# Substitutions in a nanobody against an Alteromonadales orphan protein

The target is an orphan protein from Alteromonadales, possibly a single domain of it. Its site is a helical surface where hydrophobic side chains lie among polar and acidic ones. All structures and binding effects described here are computed, not measured.

Target sequence: MCVLSIIQSEVVDDTNIELLQDKLNHYLCYILDGQLEKEEPHKYALPKRIELIIGHTQTDTLTNFLEQLVPILSSENISFVLKTE

Starting nanobody (VHH): DVQLVESGGGLVQPGGSLRLSCAASGRTFSTRVMGWFRQAPGKEREFIGAIYLKAGITYYAVSEKGRFTISRDNSKNTLYLQMNSLRPEDTAVYYCAASRLPLLPDRPENYDYWGQGTLVTVSS

The two are predicted to dock like this:
Amino acid sequence: MCVLSIIQSEVVDDTNIELLQDKLNHYLCYILDGQLEKEEPHKYALPKRIELIIGHTQTDTLTNFLEQLVPILSSENISFVLKTE
Amino acid sequence: DVQLVESGGGLVQPGGSLRLSCAASGRTFSTRVMGWFRQAPGKEREFIGAIYLKAGITYYAVSEKGRFTISRDNSKNTLYLQMNSLRPEDTAVYYCAASRLPLLPDRPENYDYWGQGTLVTVSS
Repeated sequence: MCVLSIIQSEVVDDTNIELLQDKLNHYLCYILDGQLEKEEPHKYALPKRIELIIGHTQTDTLTNFLEQLVPILSSENISFVLKTE
Repeated sequence: DVQLVESGGGLVQPGGSLRLSCAASGRTFSTRVMGWFRQAPGKEREFIGAIYLKAGITYYAVSEKGRFTISRDNSKNTLYLQMNSLRPEDTAVYYCAASRLPLLPDRPENYDYWGQGTLVTVSS
């Protein structure tokens, strides 16, 4: 399993959701634009998963975003896991 | 590379409807996302919505109130924007954009290719 983790310590709301989107797009670019294959071909051959680790309550903003995100990731064979601390 | 050409813009009365088209040509097989943006004078480009071409998933800006619908034809080379209940504040240049990667689609910088735009004017 090739796992890419995002630790989000702040509560996600409308004021900072774009920062989370940027972190996700950085990983999506890394996975899908050839860099992972070039740098870590063994991991590229494995199933890929993105993990979001939050320390606080899941907001409506985050919930709605994840509902749109998961089908997009699934269509690229990338699994997603939300973890709470 | 991919070339994008928008068409269908023009003058329309408030409350009217308009359908914009975006014809894609070139290496279109490598394109994963297509989207619509607009830019009014003096404002930043505003995301309207996008479609993920592989899965057929549409994604609309949070601010979109359901007046606009994104679709494509069976050939996958033409993207449409159906605009209903048009208002003067919808006046803008409308841009088609495409990305090689299925990134989250809200940001203009995530798109590799852009059309020249088509002007929509909503006025009496």

Numbering is sequential along each chain and follows no antibody scheme. Each variant is compared with the parent sequence, the best design up to that point. Substituted positions belong to the binder, and target residues are identified as such.

## 1. R32->Y

If R32->Y is introduced into CDR1, binding is predicted to weaken greatly. R32 forms a salt bridge with target E76, which neutral tyrosine cannot reproduce. The variant has no reliable pose, so the role of the lost charge is an inference.

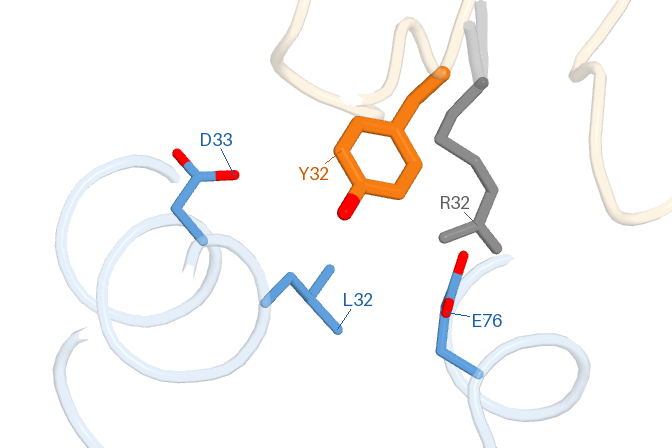
R32->Y near target L32, D33 and E76, with the old side chain gray, the new one orange and target residues blue. These views use one predicted model apiece and draw its polar contacts as dashes; the text follows the consensus of the predictions, so the two can differ.

## 2. K54->F and L103->R

K54->F with L103->R is predicted to be strongly unfavorable. K54 in CDR2 only grazes target S75 and E76, whereas L103 in CDR3 rests against target N25 and L28. The variant cannot be placed confidently. Forcing a charge against a target leucine is a plausible cause, although neither substitution is isolated.

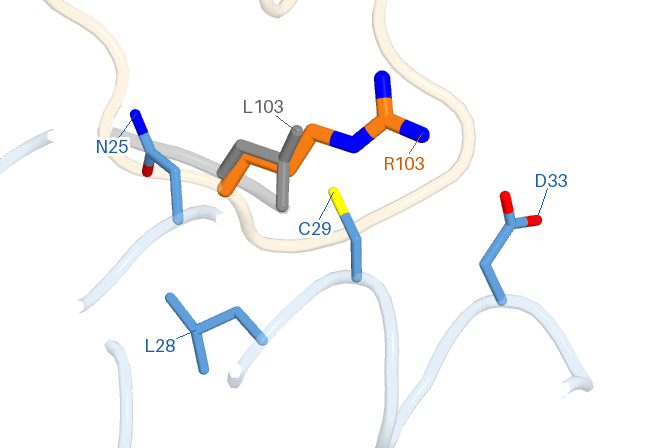
L103->R with target N25, L28, C29 and D33.

## 3. L101->S and L103->Q

If tested, L101->S with L103->Q should fall far behind the parent sequence. In CDR3, L101 lies against target D33, and L103 against target N25 and L28. With both made polar, no dependable complex emerges, suggesting that the loop needs hydrophobic surface.

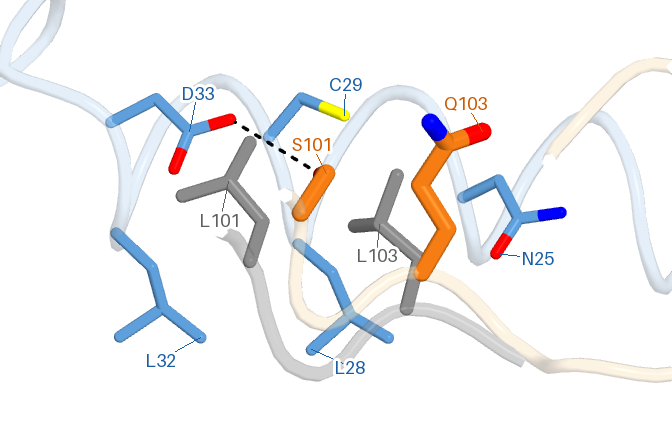
L103->Q and L101->S with target N25, L28, C29, L32 and D33.

## 4. Y52->W

For the Y52->W variant, predicted binding is stronger than that of the parent sequence. Both aromatic residues at this CDR2 position meet target I72, which the larger indole may cover better. CDR3 contacts also change: L104 gains target E18 and D22, while P102 leaves target L32. W52 is carried forward, and the parent contacts described next come from this new complex.

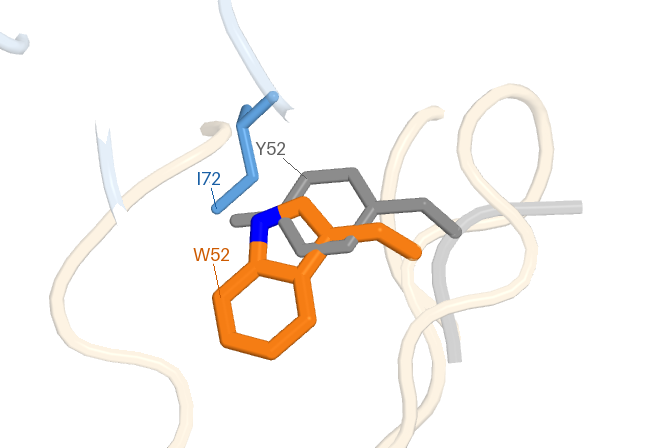
Y52->W beside target I72.

## 5. L104->V

L104->V is flagged as probably binding far more loosely than the parent sequence. Leucine spans target E18, Q21 and D22, but valine reaches only Q21. Binder R107 gains packing against target E18 yet loses its salt bridge to target D22, and binder R32 loses a hydrogen bond to the target L32 backbone. Valine branches close to the backbone and may disturb how CDR3 sits.

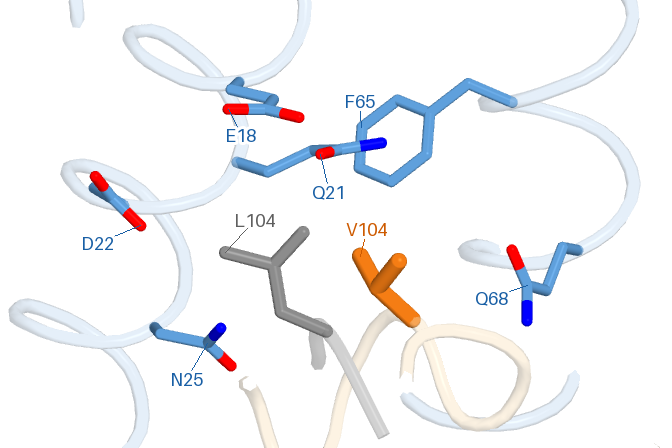
L104->V with target E18, Q21, D22, N25, F65 and Q68.

## 6. L101->S and L104->Q

The computed consequence of L101->S with L104->Q for complex formation is a large loss. Serine scarcely reaches target N25 and C29, where L101 was packed. Q104 keeps target Q21 and D22 and hydrogen-bonds to the latter, but leaves target E18. Binder L103 also loses target Q21 and F65, so the new bond apparently fails to offset the reduced packing.

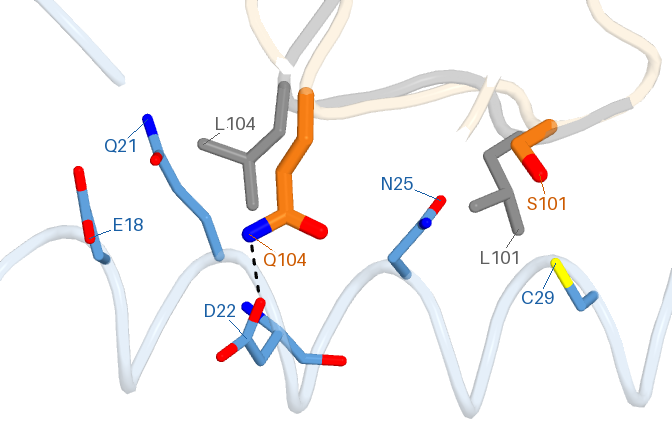
L104->Q and L101->S with target E18, Q21, D22, N25 and C29.

## 7. W52->M and R107->K

If W52->M and R107->K are introduced, binding is expected to weaken sharply. In the parent sequence, W52 covers target I72, and R107 in CDR3 forms salt bridges with target E18 and D22. Methionine stays hydrophobic and lysine stays positive, yet the variant's placement is uncertain. Side-chain shape may matter, but the effects cannot be separated.

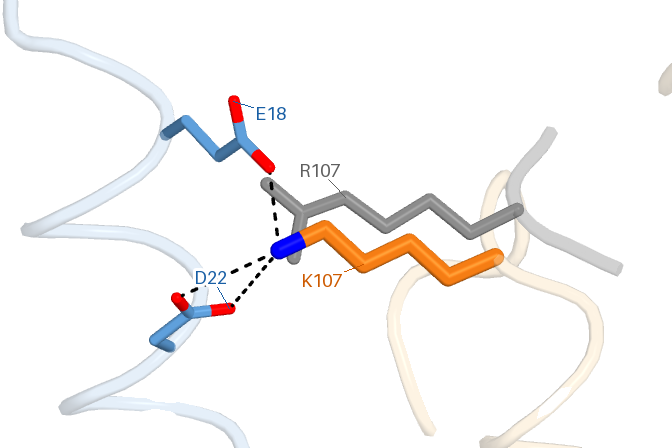
R107->K with target E18 and D22.

## 8. F29->S

F29->S is predicted to be neutral for binding. Neither residue at this CDR1 position touches the target consistently, which probably explains why removing the ring matters so little. The parent sequence is retained.

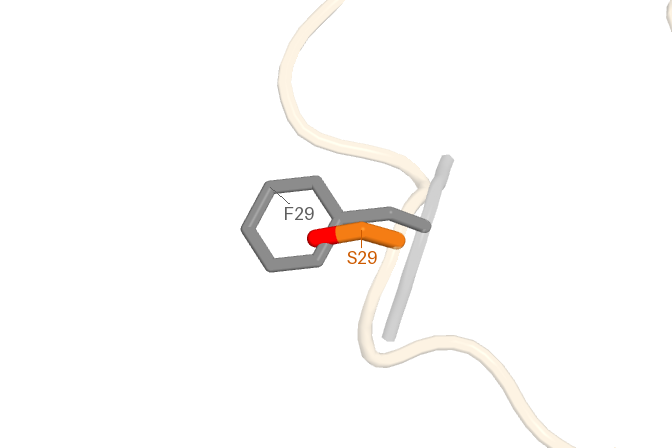
F29->S, with no target residue close enough to draw.

## 9. R32->Q and I57->D

If tested, R32->Q with I57->D should trail the parent sequence by a wide margin. R32 now lies against target L32, hydrogen-bonds to its backbone and pairs with target D33, while I57 in CDR2 rests on target P71. No reliable pose is obtained. Removing a positive charge and turning a hydrophobic residue acidic could each be costly at this acidic site.

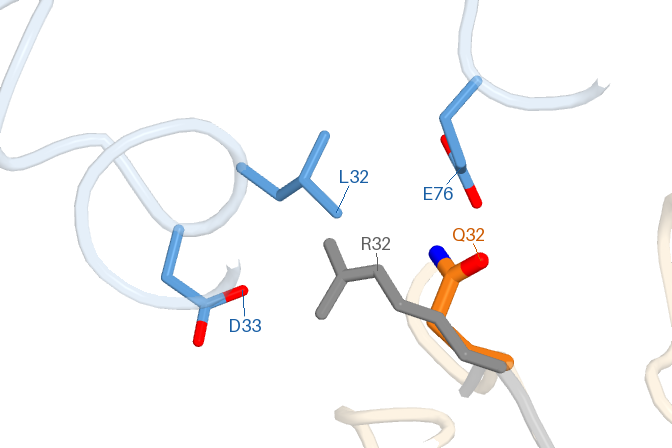
R32->Q, laid onto the earlier design's pose, with target L32, D33 and E76.

## 10. S30->G

For the S30->G variant, modelled binding is on par with the parent sequence. This CDR1 position makes no persistent target contact before or after, so the hydroxyl appears dispensable. The substitution is not kept.

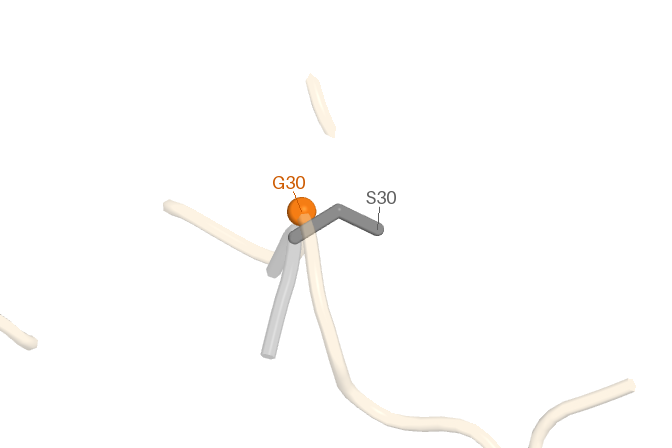
S30->G, with no target residue near enough to show.

## 11. R100->T and L101->I

R100->T with L101->I is expected to bind much more loosely than the parent sequence. R100 in CDR3 only brushes target D33, and L101 sits against target N25 and C29. The variant has no well-defined pose. Lost charge attraction or a poor fit of the differently branched isoleucine could be responsible.

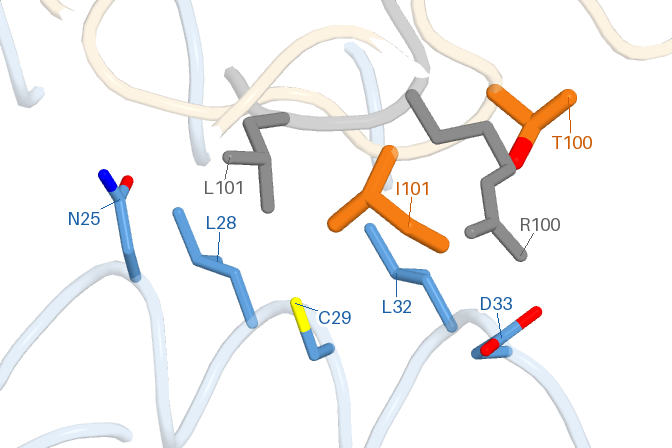
L101->I and R100->T with target N25, L28, C29, L32 and D33.

## 12. A55->W

For A55->W, the predicted effect on complex formation is a large loss. A55 in CDR2 lightly touches target P71, I72 and S75, and with tryptophan the binder cannot be positioned reliably. The gap is probably too narrow for an indole ring.

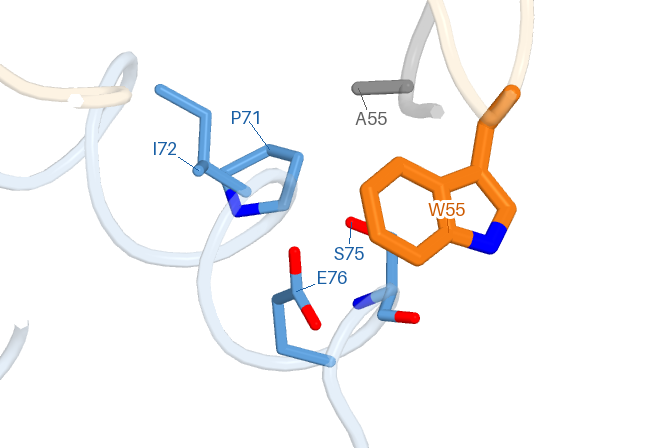
A55->W with target P71, I72, S75 and E76.

## 13. P102->V and L104->Y

If P102->V and L104->Y are introduced into CDR3, binding is predicted to weaken greatly. P102 contacts target L28, and L104 lies along target E18, Q21 and D22. The variant yields no trustworthy complex. Tyrosine may crowd the target helix, although valine could also contribute.

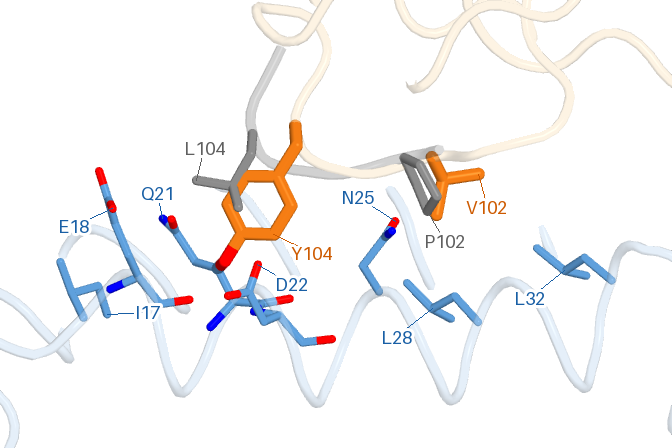
L104->Y and P102->V with target E18, Q21, D22, N25, L28 and L32.

## 14. L103->Q

L103->Q alone is computed to be strongly unfavorable. Leucine nestles among target Q21, L24, N25, F65 and L69, with its backbone hydrogen-bonded to N25. Glutamine instead meets target N25 and C29, and the pose shifts. Despite new contacts, including a hydrogen bond from binder W52 to target E76, a polar amide seems a poor replacement in this largely hydrophobic pocket.

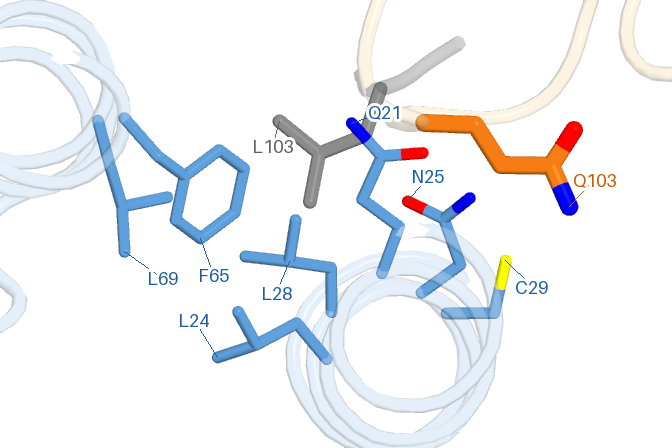
L103->Q with target Q21, L24, N25, L28, C29, F65 and L69.

## 15. R107->H

If tested, R107->H should come out about level with the parent sequence. Arginine's salt bridges to target E18 and D22 give way to a hydrogen bond from histidine to E18. A polar partner may therefore suffice here, but R107 is retained.

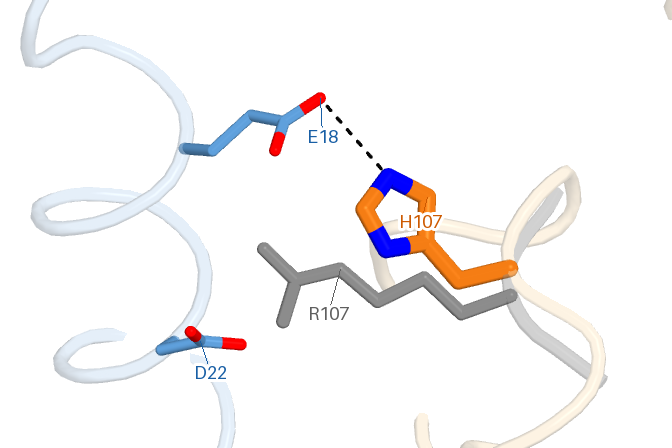
R107->H with target E18 and D22.

## 16. L104->G and P108->E

For the variant combining L104->G and P108->E, predicted binding is stronger than that of the parent sequence. Glycine gives up leucine's packing and only grazes target Q21, while position 108 has no lasting target contact either way. Binder R107 now lies against target E18 and hydrogen-bonds to its backbone and to target Q21. Binder D106 no longer sits near the like-charged target E18, although binder R32 loses its hydrogen bond to target L32 and binder L103 leaves target Q21.

Glycine may let CDR3 settle more favorably, but neither substitution can be credited alone. Both are carried forward.

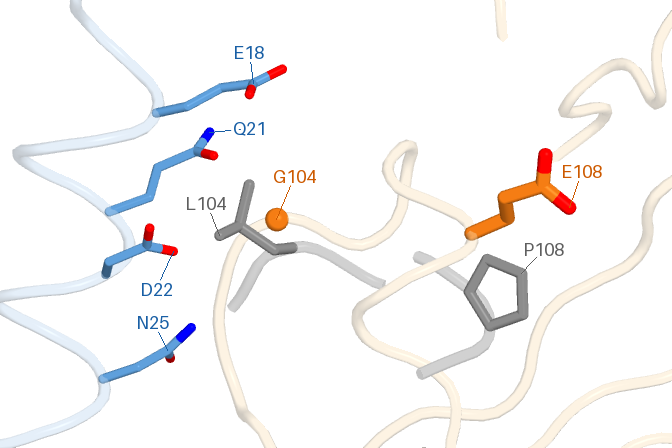
L104->G and P108->E with target E18, Q21, D22 and N25.

## 17. P102->L

P102->L is flagged as probably tighter in modelled binding than the parent sequence. Leucine keeps proline's contact with target L28, extends to target I72 and forms a backbone hydrogen bond to target N25. Its longer side chain and backbone NH, which proline lacks, plausibly outweigh the lost packing of binder K54 against target E76. L102 is carried forward.

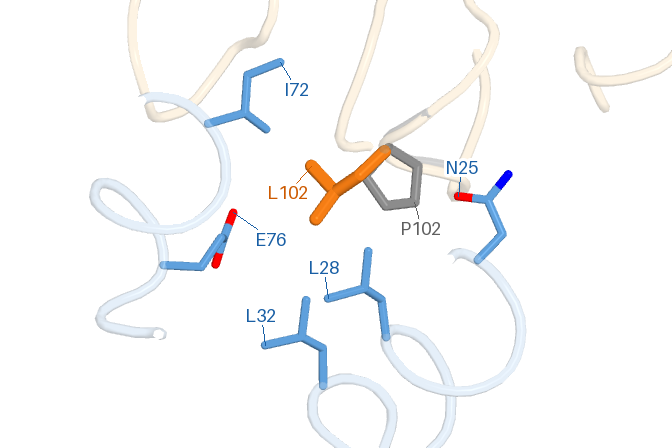
P102->L with target N25, L28, L32, I72 and E76.

## 18. R32->L and G104->T

The modelled consequence of R32->L with G104->T is a large loss. Leucine still touches target L32 but lacks arginine's salt bridge to target D33 and its hydrogen bond to the target L32 backbone, present again in this parent sequence. Threonine packs against target Q21 and hydrogen-bonds to target N25, while binder R107 loses its hydrogen bonds to target Q21 and the target E18 backbone. Either set of polar losses could explain the result.

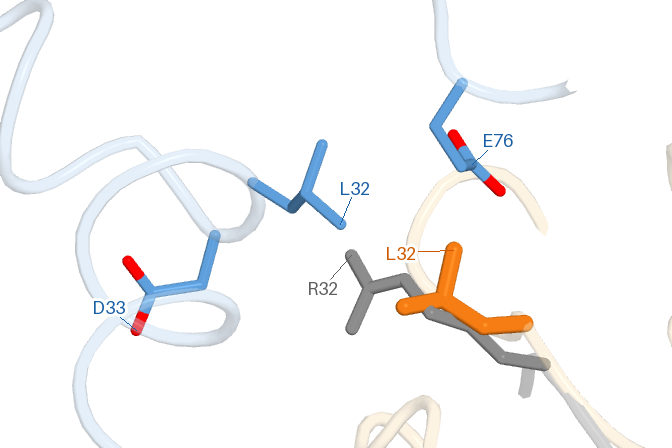
Binder R32->L with target L32, D33 and E76.

## 19. L102->Y

If L102->Y is introduced, binding is predicted to weaken. Tyrosine preserves the backbone hydrogen bond to target N25 and the contact with target L28, but trades target I72 for target L32 and E76. Aliphatic packing against the isoleucine may suit the site better, though the contacts alone do not settle this. L102 stays.

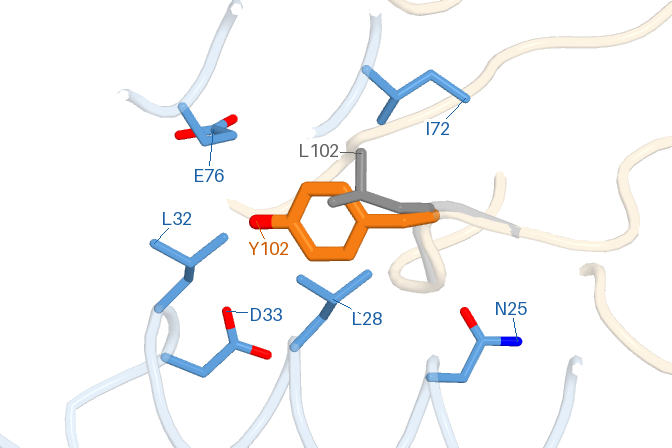
L102->Y with target N25, L28, L32, D33, I72 and E76.

## Final design and target preferences

The best design carries Y52->W, P102->L, L104->G and P108->E. It has a confidently modelled interface and is predicted to bind far better than the starting nanobody.

Final sequence: DVQLVESGGGLVQPGGSLRLSCAASGRTFSTRVMGWFRQAPGKEREFIGAIWLKAGITYYAVSEKGRFTISRDNSKNTLYLQMNSLRPEDTAVYYCAASRLLLGPDREENYDYWGQGTLVTVSS

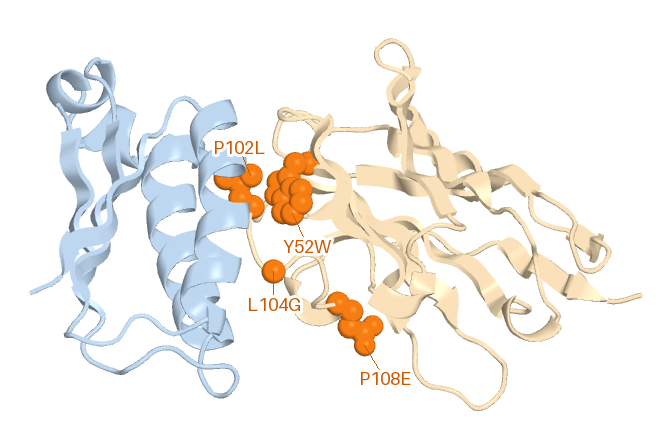
The final complex, with the target pale blue, the binder pale orange and side chains that differ from the start as orange spheres.

The predictions favor a hydrophobic center built from CDR3 leucines. L103 lies against target L24, L28 and L69, and L102 spans target L28 and I72. Both backbones hydrogen-bond to target N25, on which binder L101 also rests. CDR2 extends this surface, with the large aromatic W52 on target I72 and the aliphatic I57 on target P71.

Around this center, the favored design meets acidic residues with basic ones: R32 pairs with target D33, K54 with target E76, and R107 with target E18 and D22. Histidine at 107 is predicted to serve about equally well in the background where it is tried. Glycine is favored at 104 together with E108, while the substitutions at 29 and 30 make little difference.

The predictions argue against a polar residue at 103, tryptophan at 55, tyrosine at 102 and valine at 104. Every variant that replaces R32 or L101 also fares much worse, although L101 is only ever changed alongside another position.